# Fitting a nanobody to the helices and loops of a bacterial SUI1 domain protein

This site poses a problem of mixed chemistry. Its helices place leucines among charged and polar side chains, while a neighbouring proline-rich loop offers nonpolar rings and exposed backbone. A binder has to cover the greasy surface without stranding polar groups that would otherwise be satisfied by water.

The target was a bacterial SUI1 domain-containing protein, possibly represented by a single domain: MRQESYKKQVPQGTQVYSTDPDPLPPPAAPDPGPPPKQQTARIWRDSKRRKGKTVTVIGGLQHDPATFEELLKTLKKSLGAGGTFKDGEIEIQGDHREAISAFFLKLGYKVKAVGG

The starting design was a nanobody (VHH): QVQLVESGGGVVQTGDSLMLSCTVSGHTFNIVVLGWFRQTPRKQREFVAAIRRIPPSTIYGNSVKGRFTVSRDNAKNMVYLRMNSLKPEDTAVYFCAVQGDGTLDESVPENYDYWGQGTQVTVSS

Structure prediction before any mutation:
């Protein structure tokens, strides 16, 4: 895997007018964690946490918050469903296990169906 | 269907900078990788750079590493290739392309599903 982003610092954004010039560059934020092929998305259906309404839960991933936000946004648009990210897990309303598994596989993740 | 349109090509001098744009339209939700390739008449298409959508990451061909930067603007569905320190060897037709299968090698042109028509970049001595 060749990931140039960690070697080449992309300064966009900047920091936006940071008020403290002393801090380290925001490098921890640019590190999204291991690449997809080194992670397994654990996917299961849950009906306990939403008063009996079914959700599909995705767990087991290691990413920065911006990456989780992009995953959530893309899944909600792709599936036409509501969803949220909480406690390290993505929840999507409804039973979308098959479609969500296909989505993560296309992104290069390994996928494991939990409880099923 | 996906449509790709490159822009920003032209004639520049050695040492100049130039920025190419790729506008992506159509059914874009399944796009995982956008790549830039270039071609001269004597050679097969050469991989220049790629950017992954989720998680975001970039990769560069060895001949452009350190000089070129790929970036994207999700709100505008645009991807950019900023080319600095241009050399006559960078003269080529530049293509953007996209693929929906993130398990495939980004540097292999045959793995890309949709291609733009290309934009000419010419770097004079």
């Amino acid at each position: 895997m060749r990931q140039e982003s960690y070697k080449k610092q992309v300064p966009q954004g900047t920091q936006v007018y940071s008020t403290d010039p002393d801090p380290l560059p925001p490098p921890a934020a640019p590190d999204p964690g291991p690449p997809p092929k080194q992670q397994t998305a654990r996917i299961w259906r849950d009906s306990k946490r939403r008063k009996g309404k079914t959700v599909t839960v995705i767990g087991g991933l290691q990413h920065d918050p911006a990456t989780f936000e992009e995953l959530l946004k893309t899944l909600k648009k792709s599936l036409g469903a509501g969803g949220t990210f909480k406690d390290g897990e993505i929840e999507i309303q409804g039973d979308h296990r098959e479609a969500i598994s296909a989505f993560f596989l296309k992104l290069g993740y390994k996928v494991k169906a939990v409880g099923g | 269907q996906v449509q790709l349109v490159e822009s920003g090509g032209g004639v520049v001098q050695t040492g100049d900078s130039l920025m190419l744009s790729c506008t992506v339209s159509g059914h874009t939700f399944n796009i995982v990788v956008l790549g830039w390739f270039r071609q001269t008449p004597r050679k097969q298409r050469e991989f220049v750079a790629a950017i992954r959508r989720i998680p975001p990451s970039t990769i560069y061909g060895n001949s452009v590493k350190g000089r070129f930067t790929v970036s994207r603007d999700n709100a505008k569905n645009m991807v950019y290739l900023r080319m600095n320190s241009l050399k006559p060897e960078d003269t080529a037709v530049y293509f953007c392309a996209v693929q929906g299968d993130g398990t495939l090698d980004e540097s292999v042109p045959e793995n890309y599903d949709y291609w733009g028509q290309g934009t000419q970049v010419t770097v004079s001595s």

Numbering is sequential along each chain and follows no antibody scheme. Every structure and outcome here was computed, and none rests on a binding measurement.

In the starting model, the binder's CDR2 lay across the target's helix around E70 and reached the proline-rich loop. From CDR1, V32 rested against target L107, and G102 of CDR3 made a backbone-to-backbone hydrogen bond with target K106. Each trial made one edit to the incumbent, the best design up to that point.

## The helix face and its flanks

Trial 1 made the edit R53W in CDR2, where the arginine formed a salt bridge with target E70 and a hydrogen bond to T74. The edit was predicted to be severely damaging, and no reliable binding arrangement emerged. Tryptophan has no charge to offer the glutamate, and its large, rigid ring probably suited this polar spot poorly.

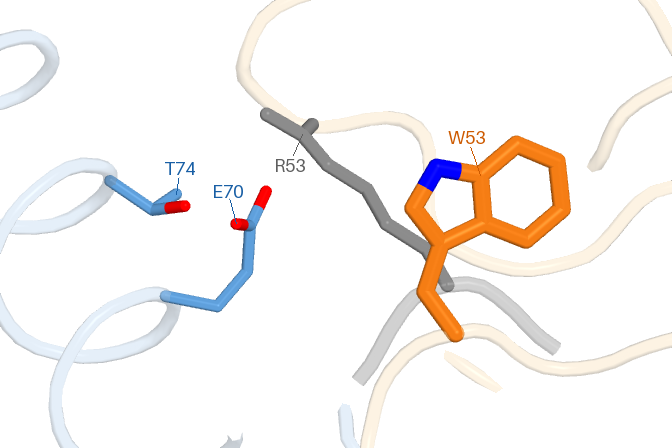
R53W beside target E70 and T74, with the old side chain gray, the new one orange and target residues blue. Only one of the repeated predictions is pictured each time, with dashes for its possible hydrogen bonds; the text follows the consensus of the predictions, so the two can differ.

In trial 2, D101P replaced a CDR3 aspartate that only grazed target K106. The variant underperformed badly in silico and could not be placed with confidence. So faint a contact does not explain the loss. The aspartate may have helped shape the loop that presents the binder's G102, and proline could have added backbone strain.

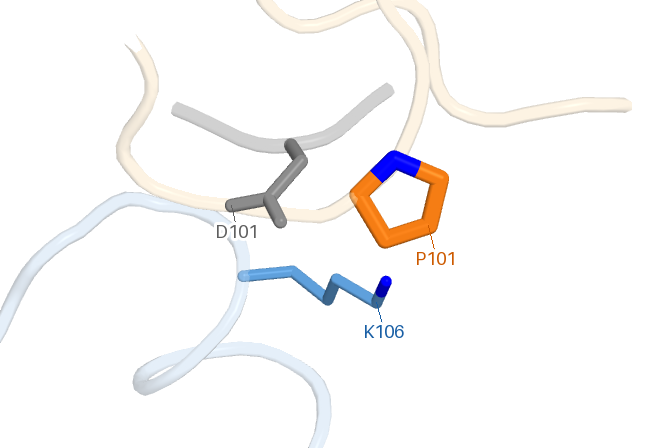
D101P near target K106, overlaid on the earlier design's pose.

Trial 3, I54W, changed the CDR2 isoleucine that sat against target E70, L71 and T74. Predicted binding was greatly reduced, leaving no dependable model of the complex. An indole ring was plausibly too large for the space that the compact isoleucine filled.

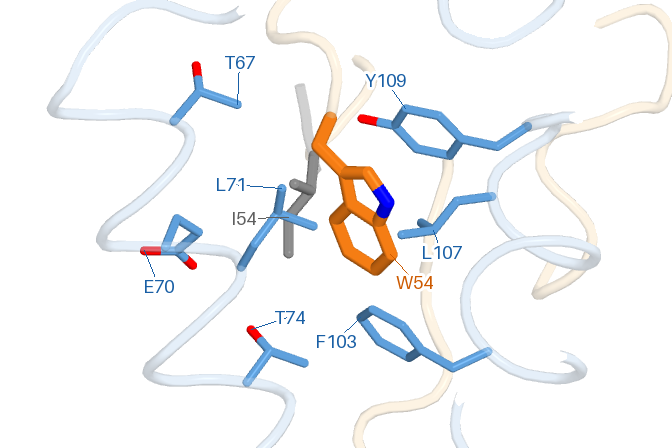
I54W overlaid on the earlier pose, among target residues including E70, L71, T74 and L107.

Trial 4 put methionine against the same three helix residues with I54M. This design was far inferior by the score, and its placement was uncertain. Methionine is nonpolar and close to isoleucine in volume, but it is unbranched and more flexible, which suggested that shape mattered as well as hydrophobicity.

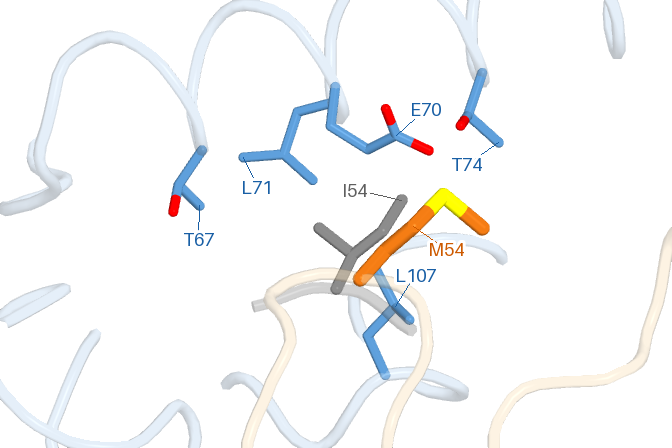
I54M overlaid on the earlier pose, with target T67, E70, L71, T74 and L107.

Trial 5, I54Q, offered an amide where the isoleucine met target E70, L71 and T74. The variant was expected to be a much weaker binder and yielded no trustworthy pose. Glutamine could in principle hydrogen-bond to the polar residues, but it probably lost the nonpolar fit against L71 and was costly to strip of water.

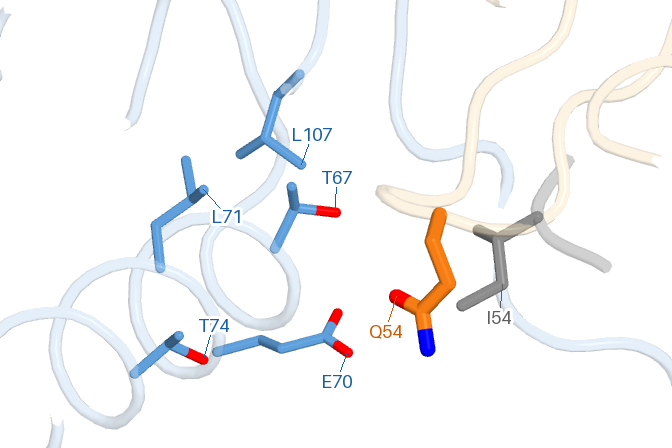
I54Q with target T67, E70, L71, T74 and L107.

## CDR3 and the approach of CDR2

Trial 6 introduced Q99L at a CDR3 position with no persistent target contact. Predicted binding was essentially unchanged, and the starting design remained the incumbent. The pose shifted, but leucine found no lasting partner either, so the added hydrophobicity apparently had nothing on the target to act on.

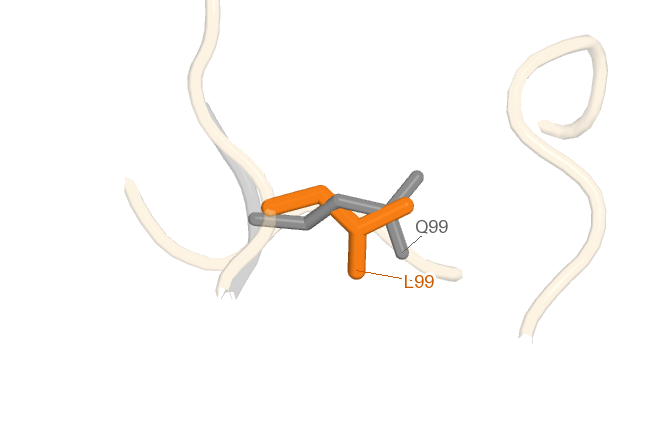
Q99L, with the old binder overlaid on the new pose and no target residue close enough to draw.

Trial 7, R53H, exchanged the arginine that paired with target E70 and hydrogen-bonded to T74. The edit was predicted to be tolerated, scoring about level with the incumbent, and was not retained. In a shifted pose, histidine lay against E70 and hydrogen-bonded to it. The salt bridge therefore seemed dispensable when a polar side chain of modest size could still engage the helix.

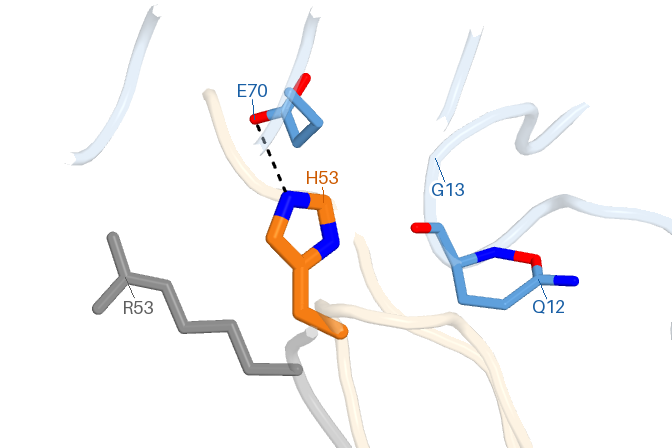
R53H with target Q12, G13 and E70, the old binder overlaid on the new pose.

In trial 8, R52S shortened a CDR2 arginine that made only glancing contact with target L107. It was predicted to be highly damaging, and no convincing complex was obtained. The lost contact is too slight to account for this. The long, charged side chain may have supported the binder's own loops or helped orient them toward the target.

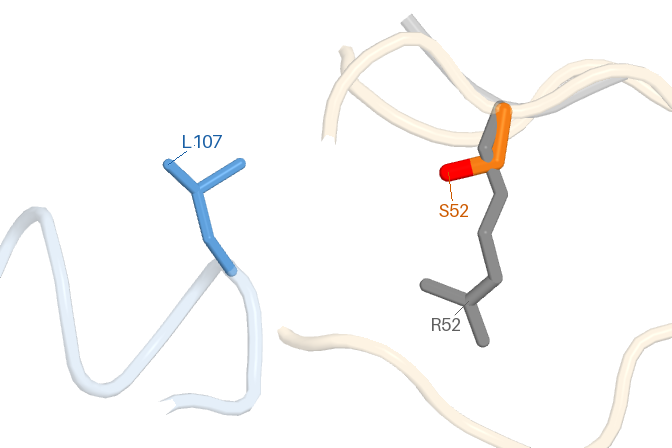
R52S near target L107, overlaid on the earlier design's pose.

## The proline-rich loop and the adjoining helix

Trial 9 applied P55S to the CDR2 proline that rested on target P32, P36 and H63. The variant outperformed the incumbent in silico and took its place, so S55 was carried forward. Serine itself only brushed target P36, H63, T67 and Y109, but its neighbours gained as the pose shifted. The binder's R52 now lay against P36 and hydrogen-bonded to the backbone of L107, while I54 also reached L107. Removing the proline's constraint may have let CDR2 settle more closely onto the site.

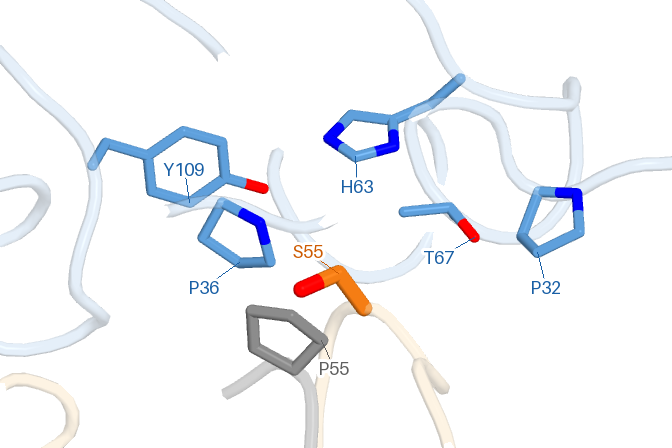
P55S with target P32, P36, H63, T67 and Y109.

Trial 10, I54H, changed an isoleucine that now touched target L107 as well as E70, L71 and T74. The result was expected to be a far weaker binder, with no well-defined pose. A flat, polar imidazole was probably a poor match for a niche lined in part by leucines.

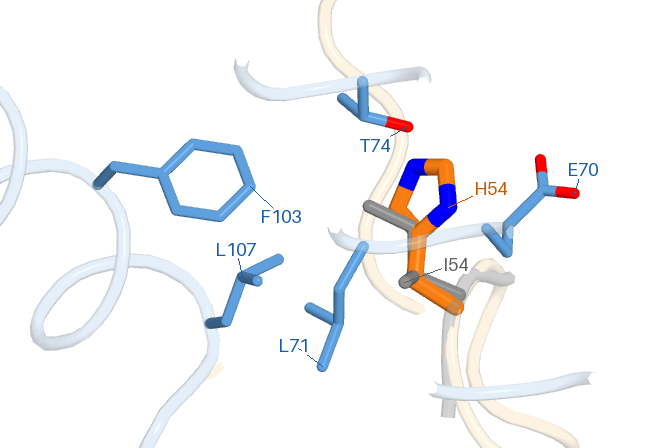
I54H overlaid on the earlier pose, with target E70, L71, T74, F103 and L107.

## The edges of the site

Trial 11 made the edit E106Y in CDR3, where the binder's glutamate formed a salt bridge with target K37. Predicted binding was reduced, and the incumbent stood. The nanobody adopted a different pose in which the tyrosine had no consistent target contact. The likely cost was an ion pair given up with nothing to replace it.

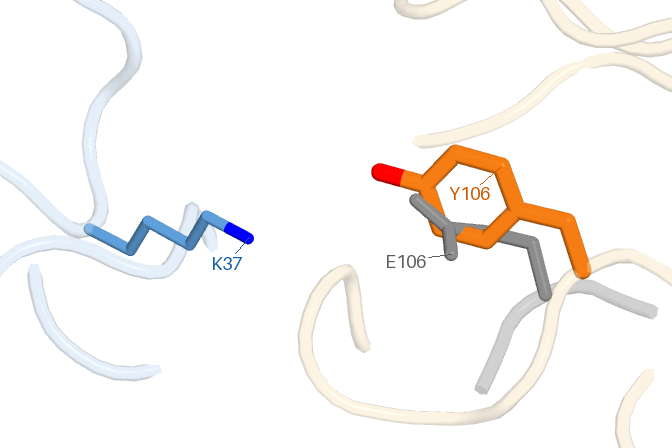
E106Y with target K37.

Trial 12, F29L, altered the CDR1 phenylalanine that lay across target T74, K77 and S78. This design was superior by the score and became the incumbent, carrying both L29 and S55. In the shifted pose, leucine touched only K77, and the binder's S57 lost its contact with target P35. These losses do not explain an improvement. Perhaps the smaller side chain eased the seating of the binder while still offering nonpolar surface to the lysine's hydrocarbon stem.

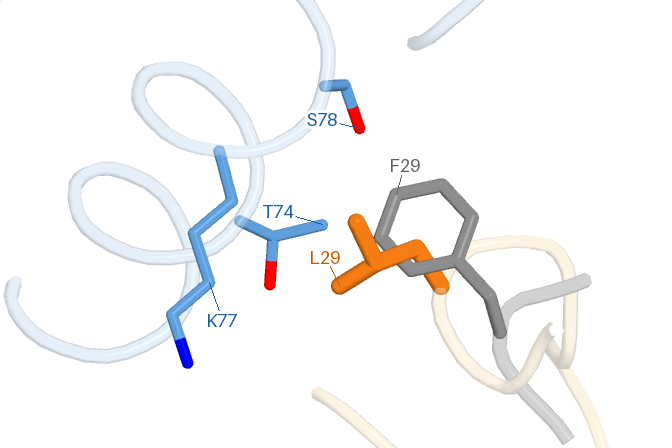
F29L with target T74, K77 and S78.

## The leucine patch and its lysine neighbour

In trial 13, I54V removed one carbon from the side chain that contacted target E70, L71, T74 and L107. The edit was predicted to be strongly damaging. Valine kept E70 and L71 but no longer reached T74 or L107. As the pose shifted, the binder's S55 gained a hydrogen bond to target Y109 and P56 met T67, but R52 came close to the like charge of target K37. Valine shares isoleucine's branching, so its shorter reach and the resulting rearrangement were the probable causes.

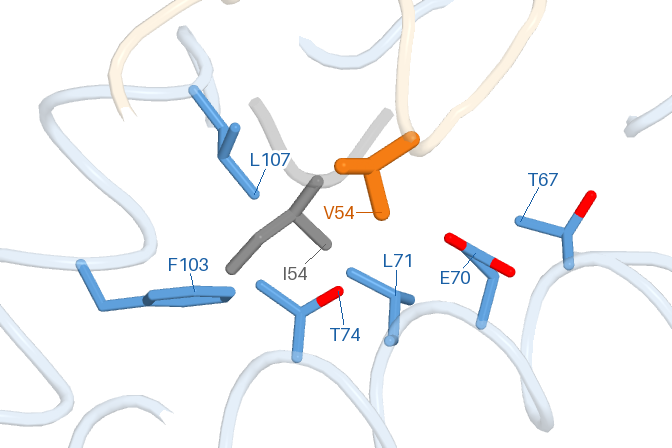
I54V with target T67, E70, L71, T74, F103 and L107.

Trial 14, I54E, placed a carboxylate where isoleucine met target E70, L71, T74 and L107. It underperformed the incumbent by a wide margin in silico, and the model settled on no credible arrangement. Besides losing the isoleucine's fit, the edit would have put a negative charge against leucines and beside the target's own glutamate.

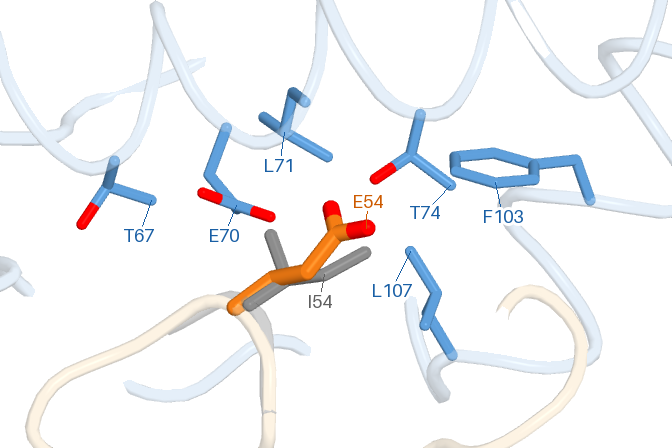
I54E overlaid on the earlier pose, among target residues including E70, L71, T74 and L107.

Trial 15 used D101A to trim the CDR3 aspartate that lightly touched target K106. Predicted binding fell sharply, and the pose could not be established. Alanine lacks proline's backbone restrictions, so the two results together pointed to a need for the aspartate itself. It may organise CDR3 or complement the nearby lysine's charge, though its contacts confirm neither role.

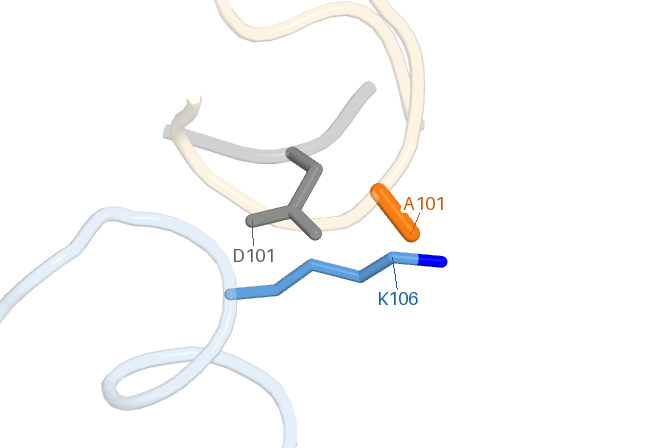
D101A near target K106, overlaid on the earlier design's pose.

## The proline-rich loop and the helix rim

Trial 16, S55Y, replaced a serine that in this incumbent only skimmed target P32, H63 and T67. The edit was predicted to be highly advantageous, and the variant became the incumbent. With a shift in pose, tyrosine lay against target P32, P34, P35, P36 and H63 and hydrogen-bonded to the backbone of G33. The binder's R53 also regained its hydrogen bond to T74. Aromatic faces associate well with proline rings, so tyrosine probably kept the backbone freedom that serine had allowed while adding a broad contact with the loop.

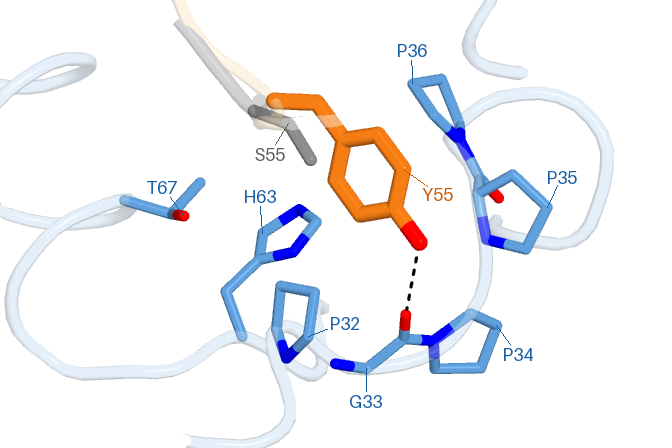
S55Y with target P32, G33, P34, P35, P36, H63 and T67.

Trial 17, L29K, changed the CDR1 leucine that leaned on target K77. The variant was far inferior by the score and was set aside. The new lysine sat close to K77, so repulsion between positive charges had likely replaced a favorable nonpolar contact.

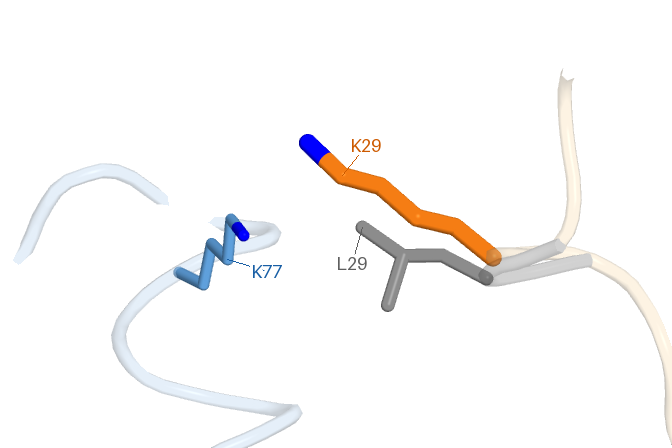
L29K with target K77, the old binder overlaid on the new pose.

## The interface as a whole

The best design overall came from trial 16. It differed from the start by F29L and P55Y, the latter reached by way of serine. It was expected to be a much stronger binder than the starting nanobody, and its interface was modelled with confidence.

Final sequence: QVQLVESGGGVVQTGDSLMLSCTVSGHTLNIVVLGWFRQTPRKQREFVAAIRRIYPSTIYGNSVKGRFTVSRDNAKNMVYLRMNSLKPEDTAVYFCAVQGDGTLDESVPENYDYWGQGTQVTVSS

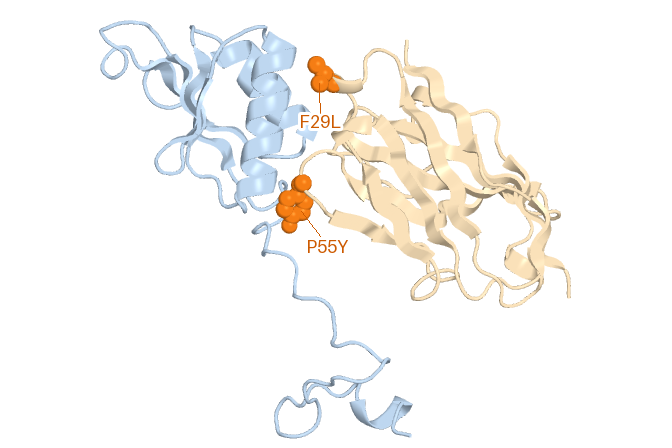
The final complex, with the target pale blue, the binder pale orange and side chains that differ from the start as orange spheres.

The predictions favored an interface centred on CDR2. At binder position 54, they called for isoleucine against target E70, L71, T74 and L107, since the larger, smaller, unbranched, polar and charged replacements tried all fared much worse. At position 55, they favored tyrosine, with its ring along the target's P32 to P36 loop and a hydrogen bond to the G33 backbone. The binder's P56 added contact with target P32.

Around that core, the models favored polar partners for the target's polar groups. Binder R52 bonded to the L107 backbone, R53 to T74, framework N74 to E70, and the G102 backbone to that of K106. Histidine was an acceptable alternative at position 53 in the starting design. Nonpolar side chains of moderate size suited CDR1, with V32 on target L107 and L29, preferred to phenylalanine, on K77.

The predictions argued against tryptophan at binder position 53, a positive charge facing target K77, and exchanging E106 for tyrosine. They also favored keeping the binder's R52 and D101, whose replacement was very costly even when their modelled contacts with the target were slight.